# Changing a minibinder against PqqD

The target is the pyrroloquinoline quinone biosynthesis peptide chaperone PqqD, from Paracoccaceae.

Target sequence: MAERITLTEAHIVKMKRSVRLRFDKARGIQTMLAPERVVVLNETSVMILEALDGRSIGAILDDFAAKFTAPREAIAADVMTMLQDFTDKGYLEVA

Starting minibinder sequence: GVARFSLVAELESGRPIPIEGYFFIDLGEPASPEELAEAFRRFIELALRYVRGEEEEEEAARQ

Computed backbone of the complex, before any changes:
């Protein structure tokens, strides 16, 4: 039985080898290809996934807070929601 | 905010395609109902475009 991991800002997450970002040039769609489904993404979703480069989530959030005018806490809530959901679905793993 | 969408399209061959959407509207800001509706319309547009591409690929494979 796999245990659910509750993410913290100290964690580092990466995309599992079973999923890949792909710009579908023929259709003009930003996608993430996962087992048995496709996930359509907008530019901000892709930006967040591309930021998963070995830094802690907290470091990534600090960078976003410097670039966007929203409060860090609000940015963190949005980003952590996505990262937690993708980790729960098996698209991401803790490195 | 973030919006998640999900649907299953069916190709003419009968093959189902599960499609999810994961869109950020304004990072760190709440989305209005109007922005959510626009995001949903955009998701449907992109999903139908994906399905059309899959139909074209299946049609080409039969030739």
């Amino acid at each position: 039985m796999a245990e659910r991991i509750t993410l913290t800002e100290a964690h580092i997450v990466k995309m599992k080898r079973s999923v890949r970002l792909r710009f579908d040039k023929a259709r003009g769609i930003q996608t993430m290809l996962a087992p048995e489904r496709v996930v359509v993404l907008n530019e901000t979703s892709v930006m967040i996934l591309e930021a998963l480069d070995g830094r802690s989530i907290g470091a990534i959030l600090d960078d976003f807070a410097a670039k966007f005018t929203a409060p860090r806490e609000a940015i963190a809530a949005d980003v952590m929601t996505m990262l937690q959901d993708f980790t729960d679905k098996g698209y991401l793993e803790v490195a | 905010g973030v919006a998640r969408f999900s649907l299953v399209a069916e190709l003419e061959s009968g093959r189902p395609i599960p499609i999810e959407g994961y869109f950020f509207i304004d990072l760190g800001e709440p989305a209005s109902p109007e922005e959510l509706a626009e995001a949903f319309r955009r998701f449907i547009e992109l999903a139908l475009r994906y399905v059309r591409g899959e139909e074209e690929e299946e049609e080409a494979a039969r030739q």

All the structures and binding effects described here are predicted by computer, and none has been measured in a laboratory.

Mutant 1. The change is Phe24 to Tyr, in the binder's second strand. The phenylalanine rests against the target's Thr44, Ser45, Ile48, Asp78 and Met82, while its backbone hydrogen-bonds to Asn42. This mutant comes out behind in the prediction, so the starting design remains the current lead. Tyrosine keeps those contacts and adds a hydrogen bond to the backbone of Asp78, but the neighbouring binder residues Tyr22 and Phe23 lose touch with the target's Met82 and Leu41, respectively. The site probably has little room for the extra hydroxyl, and a new hydrogen bond need not repay disturbed packing.

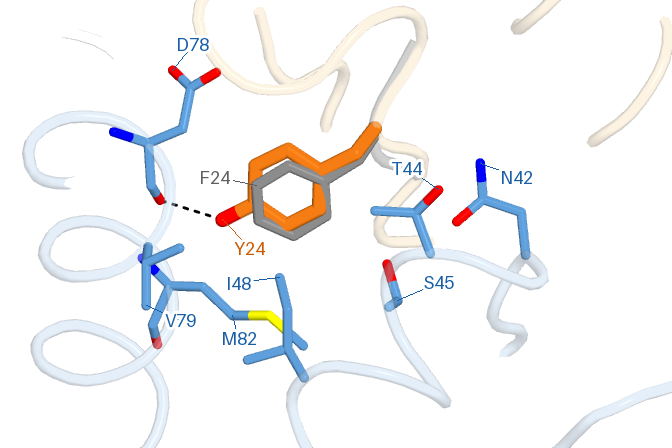
Phe24 to Tyr, with the old side chain in gray, the new one in orange and target residues, including Thr44, Ile48, Asp78 and Met82, in blue. Only one of the repeated predictions is pictured each time, with dashes for its possible hydrogen bonds; a bond that most other predictions lack is treated as absent in the text.

Mutant 2. Glu57, on the binder's helix, forms a salt bridge with the target's Arg27. Changing Glu57 to Asp leaves predicted binding about the same, and the change is not kept. Aspartate still makes the salt bridge, which suggests that either acid can reach the long, flexible arginine from here.

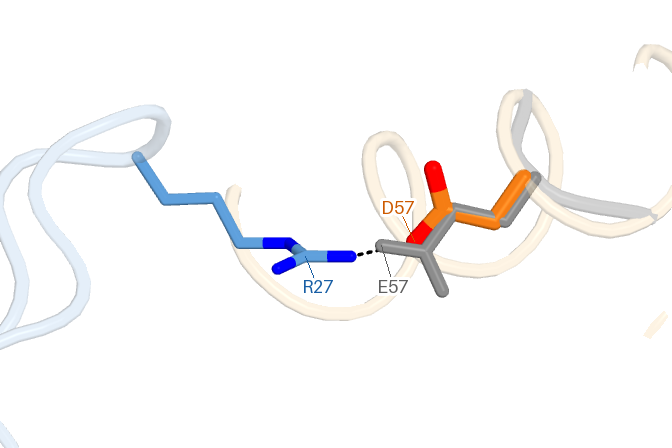
Glu57 to Asp, shown with the target's Arg27.

Mutant 3. Next is Glu29 to Asp, in a binder loop where the glutamate only grazes the target's Thr69, Ala70 and Asp78. The prediction is essentially unchanged, and the current lead stands. Aspartate brushes Ala70 and Asp78 just as lightly. With so little contact to begin with, shortening the side chain probably has little to disturb.

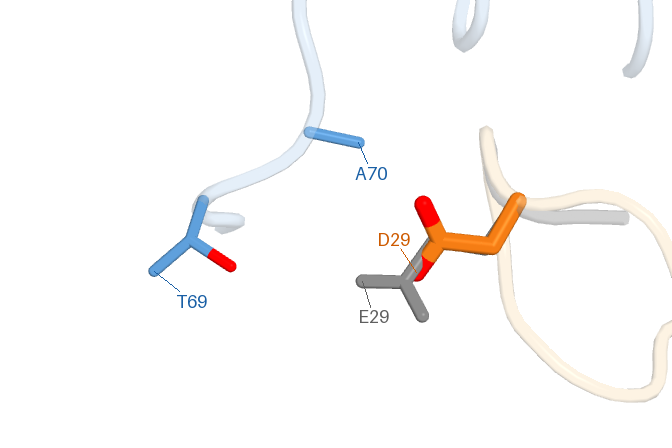
Glu29 to Asp, shown with the target's Thr69 and Ala70.

Mutant 4. The binder's Glu54 also reaches from the helix to form a salt bridge with the target's Arg27. Glu54 to Asp is predicted to impair binding and is dropped. Aspartate hardly reaches the arginine, and the binder's Glu57 now lies near the like charge of the target's Asp24. A new hydrogen bond from the backbone of binder Gly53 to Arg27 does not make up the difference. Unlike position 57, position 54 seems to need the full length of glutamate.

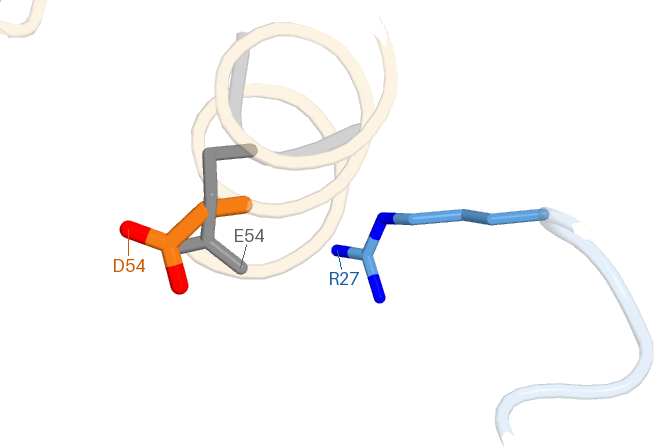
Glu54 to Asp, shown with the target's Arg27.

Mutant 5. The change is Phe23 to Gln, in the second strand, where the ring lies against the target's Val40, Leu41 and Asn42. It is expected to hurt binding, and phenylalanine stays. Glutamine makes only glancing contact with Val40 and Asn42, although the binder's Ile19 and Phe43 now touch Val40. A flexible, polar side chain is likely a poor substitute for a broad nonpolar face on this patch.

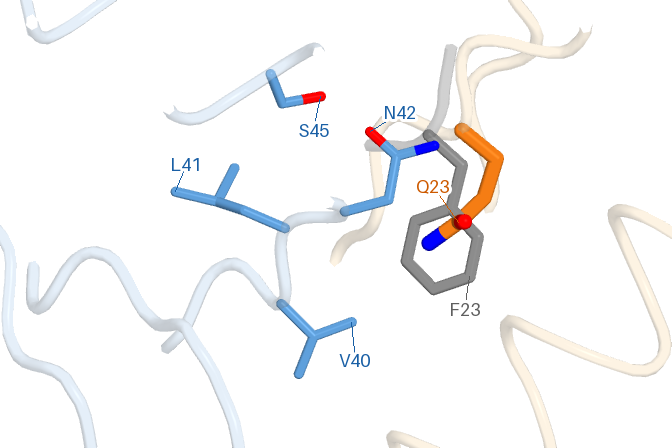
Phe23 to Gln, shown with the target's Val40, Leu41, Asn42 and Ser45.

Mutant 6. Leu46, on the binder's helix, touches the target's Val40. With Leu46 to Trp, the design comes out behind in the prediction and is set aside. Tryptophan spreads across the target's Ile29, Val40, Leu41 and Asn42, but the binder's Phe23 loses Leu41 and its Arg49 loses Ile29. The large ring appears to crowd out its neighbours, so its wider reach brings no net benefit.

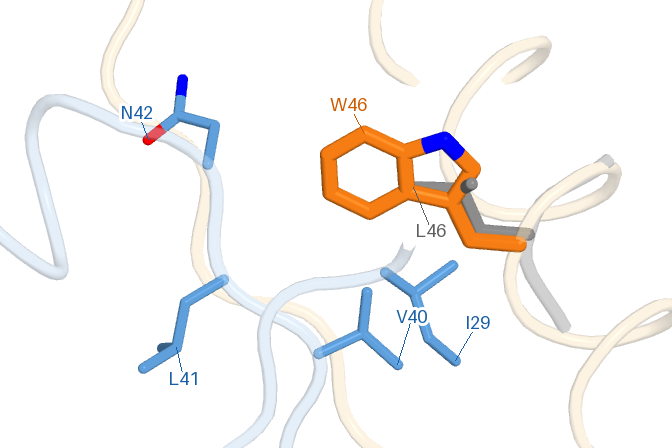
Leu46 to Trp, shown with the target's Ile29, Val40, Leu41 and Asn42.

Mutant 7. In the binder's first strand, Arg4 forms a salt bridge with the target's Asp85 and sits near the like charge of Lys89. Arg4 to Lys makes no clear difference to predicted binding and is not adopted. Lysine makes only faint contact with Asp85, and elsewhere the backbone of binder Gly53 gains a hydrogen bond to the target's Arg27. The lost salt bridge may be worth little because it came with repulsion from Lys89.

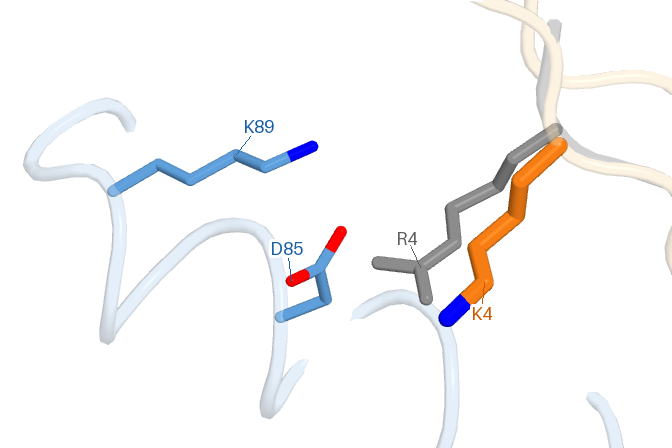
Arg4 to Lys, shown with the target's Asp85 and Lys89.

Mutant 8. This mutant combines Pro18 to Val with Phe40 to Arg. Pro18, in the binder's second strand, leans on the target's Arg37 and makes a backbone hydrogen bond with Val38, while Phe40, on the binder's helix, has no lasting contact with the target. The pair is predicted to improve binding, and both changes enter the current lead. Val18 keeps the proline's contacts, Arg40 stays clear of the target, and the backbone of binder Gly53 gains a hydrogen bond to the target's Arg27. These contacts do little to explain the gain. Valine generally suits a strand better than proline does, but neither change can be credited alone.

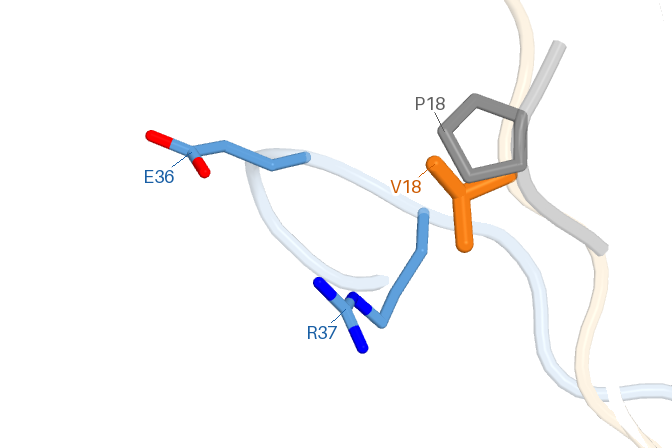
Pro18 to Val, shown with the target's Glu36 and Arg37.

Mutant 9. The changes are Phe23 to Trp and Tyr50 to Phe. The binder's Phe23 covers the target's Val40, Leu41 and Asn42. Its helix residue Tyr50 lies against Arg27, Ile29 and Val38, with a backbone hydrogen bond to Arg27. Together the changes are predicted to diminish binding greatly, and neither is kept. Both new rings retain the old contacts, and tryptophan even adds a hydrogen bond to the backbone of Val40, so the contacts do not account for the loss. The bulk of tryptophan or the missing tyrosine hydroxyl could be responsible, and this mutant cannot separate them.

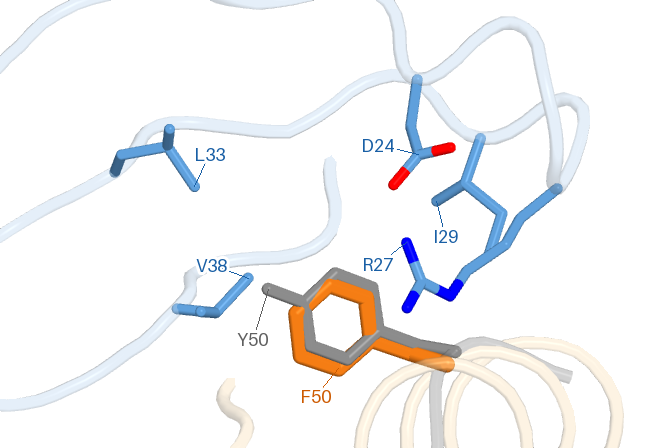
Tyr50 to Phe, shown with the target's Asp24, Arg27, Ile29, Leu33 and Val38.

Mutant 10. Ile19, in the binder's second strand, sits against the target's Val38. Ile19 to Tyr comes out far behind in the prediction, so isoleucine stays. Tyrosine still touches Val38, and the only contact lost is between the binder's Val2 and the target's Asp78, which hardly explains so large a drop. One possibility is that the long ring fits poorly where a compact, branched side chain supports the pairing of binder and target strands.

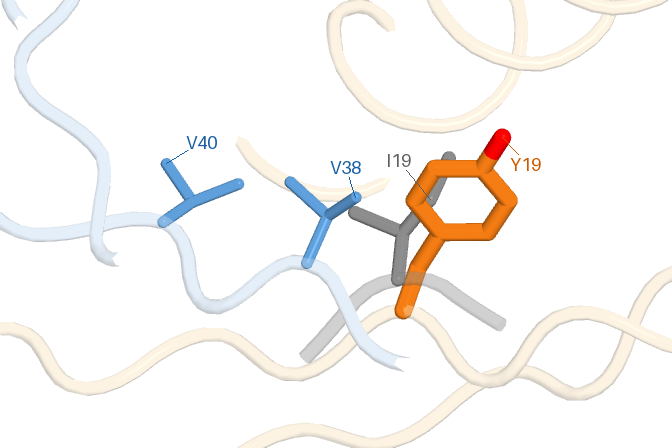
Ile19 to Tyr, shown with the target's Val38 and Val40.

Mutant 11. The change is Arg49 to Leu, on the binder's helix. The arginine lies along the target's Arg27 and Ile29 and hydrogen-bonds to the backbone of Arg27. Predicted binding stays roughly level, and the current lead keeps its arginine. Leucine scarcely meets either target residue, and the hydrogen bond from binder Gly53 to Arg27 disappears too. These contacts apparently contribute little overall, perhaps because they are exposed to water.

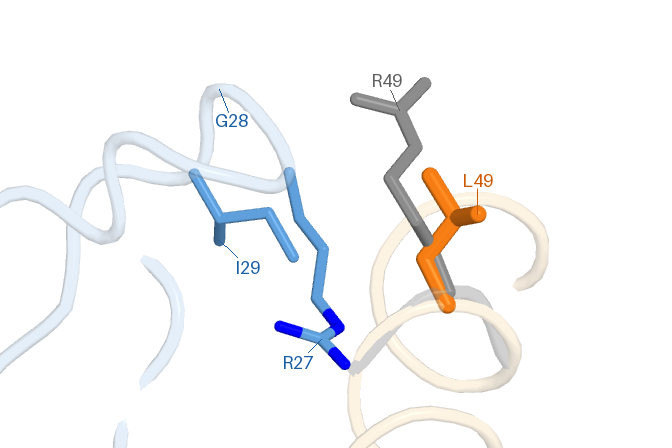
Arg49 to Leu, shown with the target's Arg27, Gly28 and Ile29.

Mutant 12. Tyr22, in the binder's second strand, sets its ring against the target's Met82, Asp85 and Phe86, and its backbone hydrogen-bonds with Val40 and Ser45. Tyr22 to Asp is expected to hurt binding and is not carried forward. Aspartate keeps the contacts with Ser45 and Phe86, but loses Met82 and the backbone pairing with Val40, and puts a negative charge near Asp85. Nearby, the binder's Ile19 shifts from the target's Val38 to Val40. Lost nonpolar contact and charge repulsion probably both contribute.

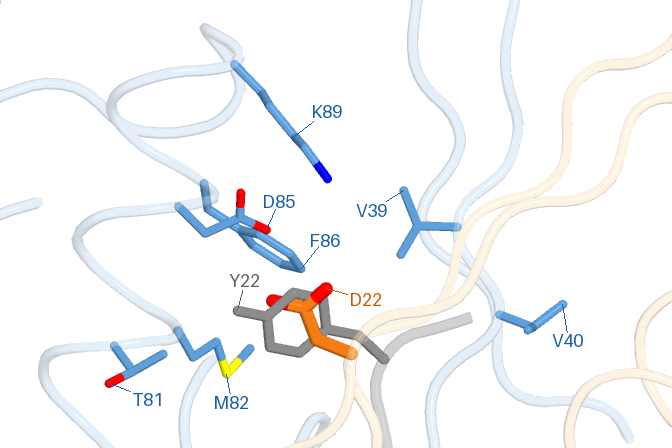
Tyr22 to Asp, shown with target residues including Val40, Met82, Asp85 and Phe86.

Mutant 13. Here Glu20 to Gln accompanies Glu54 to Asp. The binder's Glu20 forms salt bridges with the target's Arg37 and Lys89, touches Val39, hydrogen-bonds to Tyr91, and pairs its backbone with Val38 and Val40. Binder Glu54 has its salt bridge to Arg27. The combination is predicted to impair binding, and the current lead is unchanged. Glutamine preserves the hydrogen bonds and the Val39 contact but, being neutral, gives up the salt bridges, while Asp54 again falls short of Arg27. Glu54 to Asp was already unfavourable alone, so the cost of neutralizing position 20 remains uncertain.

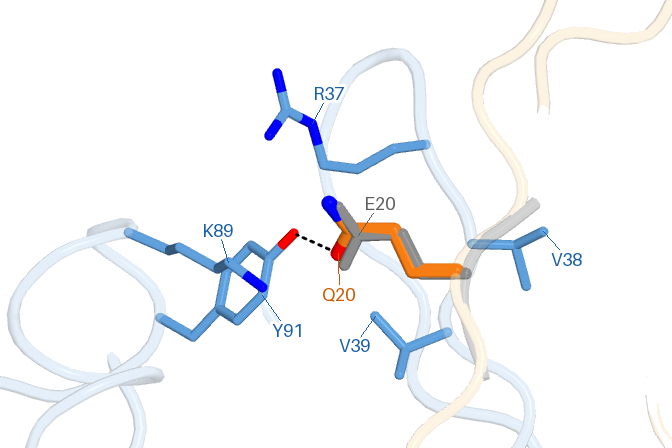
Glu20 to Gln, shown with the target's Arg37, Val38, Val39, Lys89 and Tyr91.

Mutant 14. Gly53, on the binder's helix, meets the target through a backbone hydrogen bond to Arg27. Gly53 to Leu comes out behind in the prediction and is discarded. Leucine presses against Arg27, but the binder's Tyr50 loses its contacts with that arginine and Glu54 loses its salt bridge. Glycine probably leaves the space that Arg27 needs to settle against the helix.

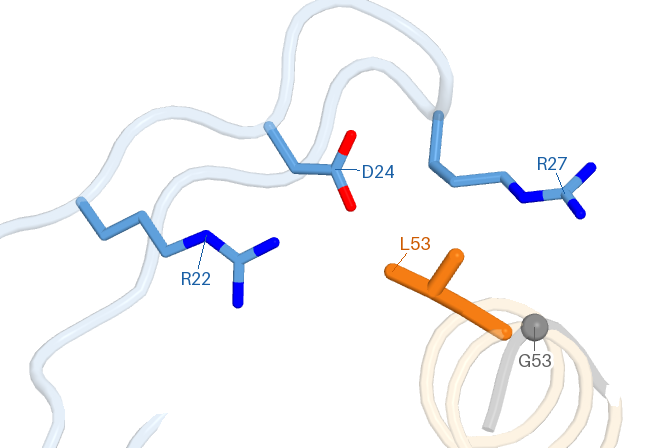
Gly53 to Leu, shown with the target's Arg22, Asp24 and Arg27.

Mutant 15. The changes are Tyr22 to Glu and Arg49 to Tyr. The binder's Tyr22 ring contacts the target's Met82, Asp85 and Phe86, while its Arg49 contacts Arg27 and Ile29. This pair is predicted to diminish binding, and neither change is retained. Glutamate keeps the backbone hydrogen bonds and still reaches Met82 and Phe86, but brings a like charge close to Asp85. Tyr49 touches Arg27 and Ile29, although the hydrogen bonds to Arg27 from binder positions 49 and 53 are gone. The acid is the likelier cause, given mutants 11 and 12, but it is not tested alone.

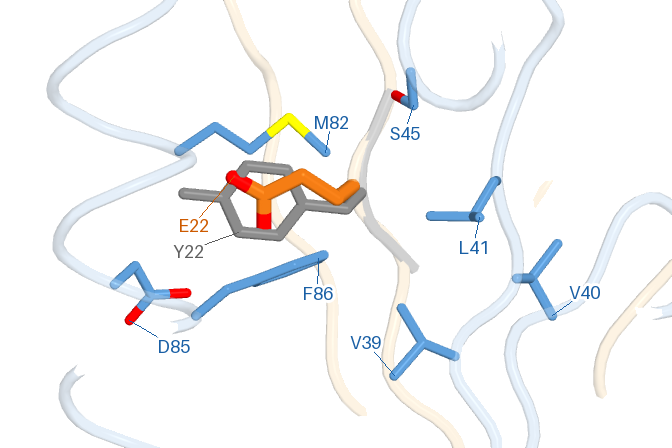
Tyr22 to Glu, shown with target residues including Val40, Met82, Asp85 and Phe86.

Mutant 16. Val2, in the binder's first strand, touches the target's Asp78. Val2 to Ile is predicted to boost binding, and this mutant becomes the current lead. Isoleucine lies against Thr81 and Met82 instead. The binder's Tyr22 also gains contact with the target's Val39 and a hydrogen bond to Lys89, and its Phe24 now reaches Val79. The extra carbon likely fills space along the target's helix while preserving the branched shape that suits a strand.

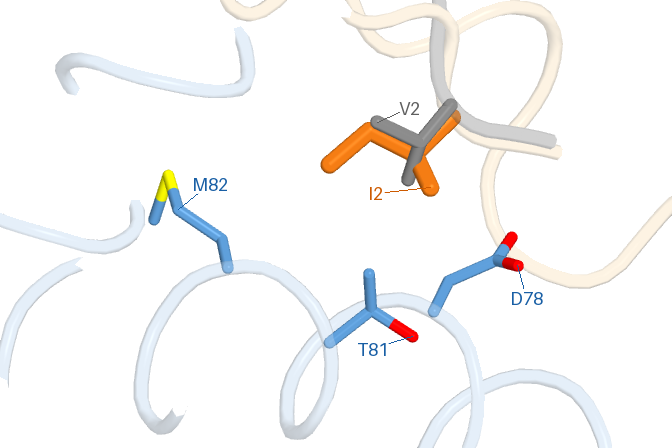
Val2 to Ile, shown with the target's Asp78, Thr81 and Met82.

Mutant 17. The change is Phe24 to Ile. In the current lead, this binder ring touches the target's Thr44, Ser45, Ile48, Asp78, Val79 and Met82, and its backbone hydrogen-bonds to Asn42. The mutant comes out ahead in the prediction and is kept. Isoleucine gives up Asp78 and Val79, retains the rest, and adds a backbone hydrogen bond to Ser45. The binder's Ile2 trades Met82 for Asp78, and its Tyr22 loses the recent contacts with Val39 and Lys89. Taken with the tyrosine in mutant 1, this suggests that a compact nonpolar side chain lets the strand sit more snugly against the target.

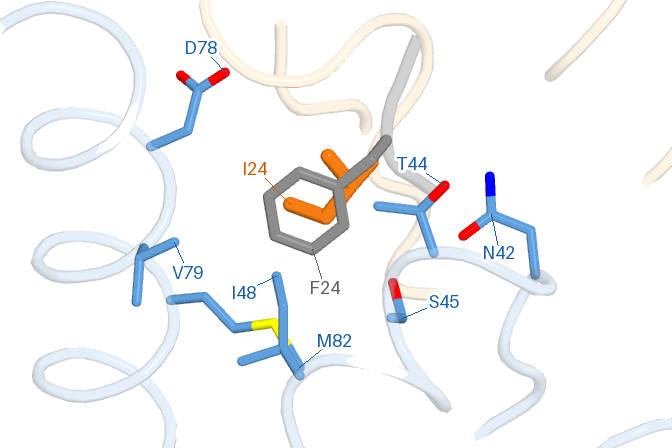
Phe24 to Ile, shown with target residues including Asn42, Thr44, Ser45, Ile48 and Met82.

Mutant 17 is the best design overall, carrying Val2 to Ile, Pro18 to Val, Phe24 to Ile and Phe40 to Arg. It comes out far ahead of the starting design in the prediction, and its interface is modelled with confidence.

Final minibinder sequence: GIARFSLVAELESGRPIVIEGYFIIDLGEPASPEELAEARRRFIELALRYVRGEEEEEEAARQ

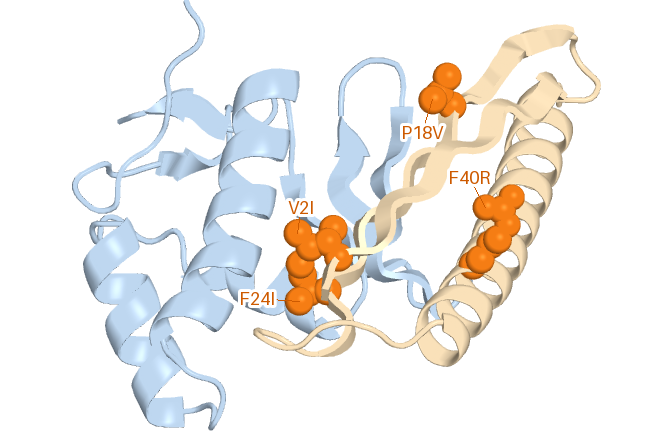
The final complex, with the target in pale blue, the binder in pale orange and the side chains that differ from the start as orange spheres.

For this target, the predictions favor a binder strand that pairs its backbone with the target's Val38 and Val40 and continues past Asn42 and Ser45. Along that strand they favor isoleucine at position 19, tyrosine at 22 against the target's Met82, Asp85 and Phe86, phenylalanine at 23, and a compact isoleucine at 24. Isoleucine at binder position 2 extends the contact along the target's helix. Binder Glu20 complements the target's Arg37 and Lys89, though its individual value is untested, and Val18 and Arg40 are supported only as a pair.

On the binder's helix, the predictions favor leucine at 46, glycine at 53 to leave room for the target's Arg27, and a glutamate at 54 long enough to reach it. Binder positions 4, 29, 49 and 57 tolerate the single changes tried. The predictions disfavor an acid at binder position 22, glutamine at 23, tyrosine at 19 or 24, tryptophan at 46, and Trp23 combined with Phe50. Throughout, a side chain that fits without displacing its neighbours tends to be favored over one that simply touches more of the target.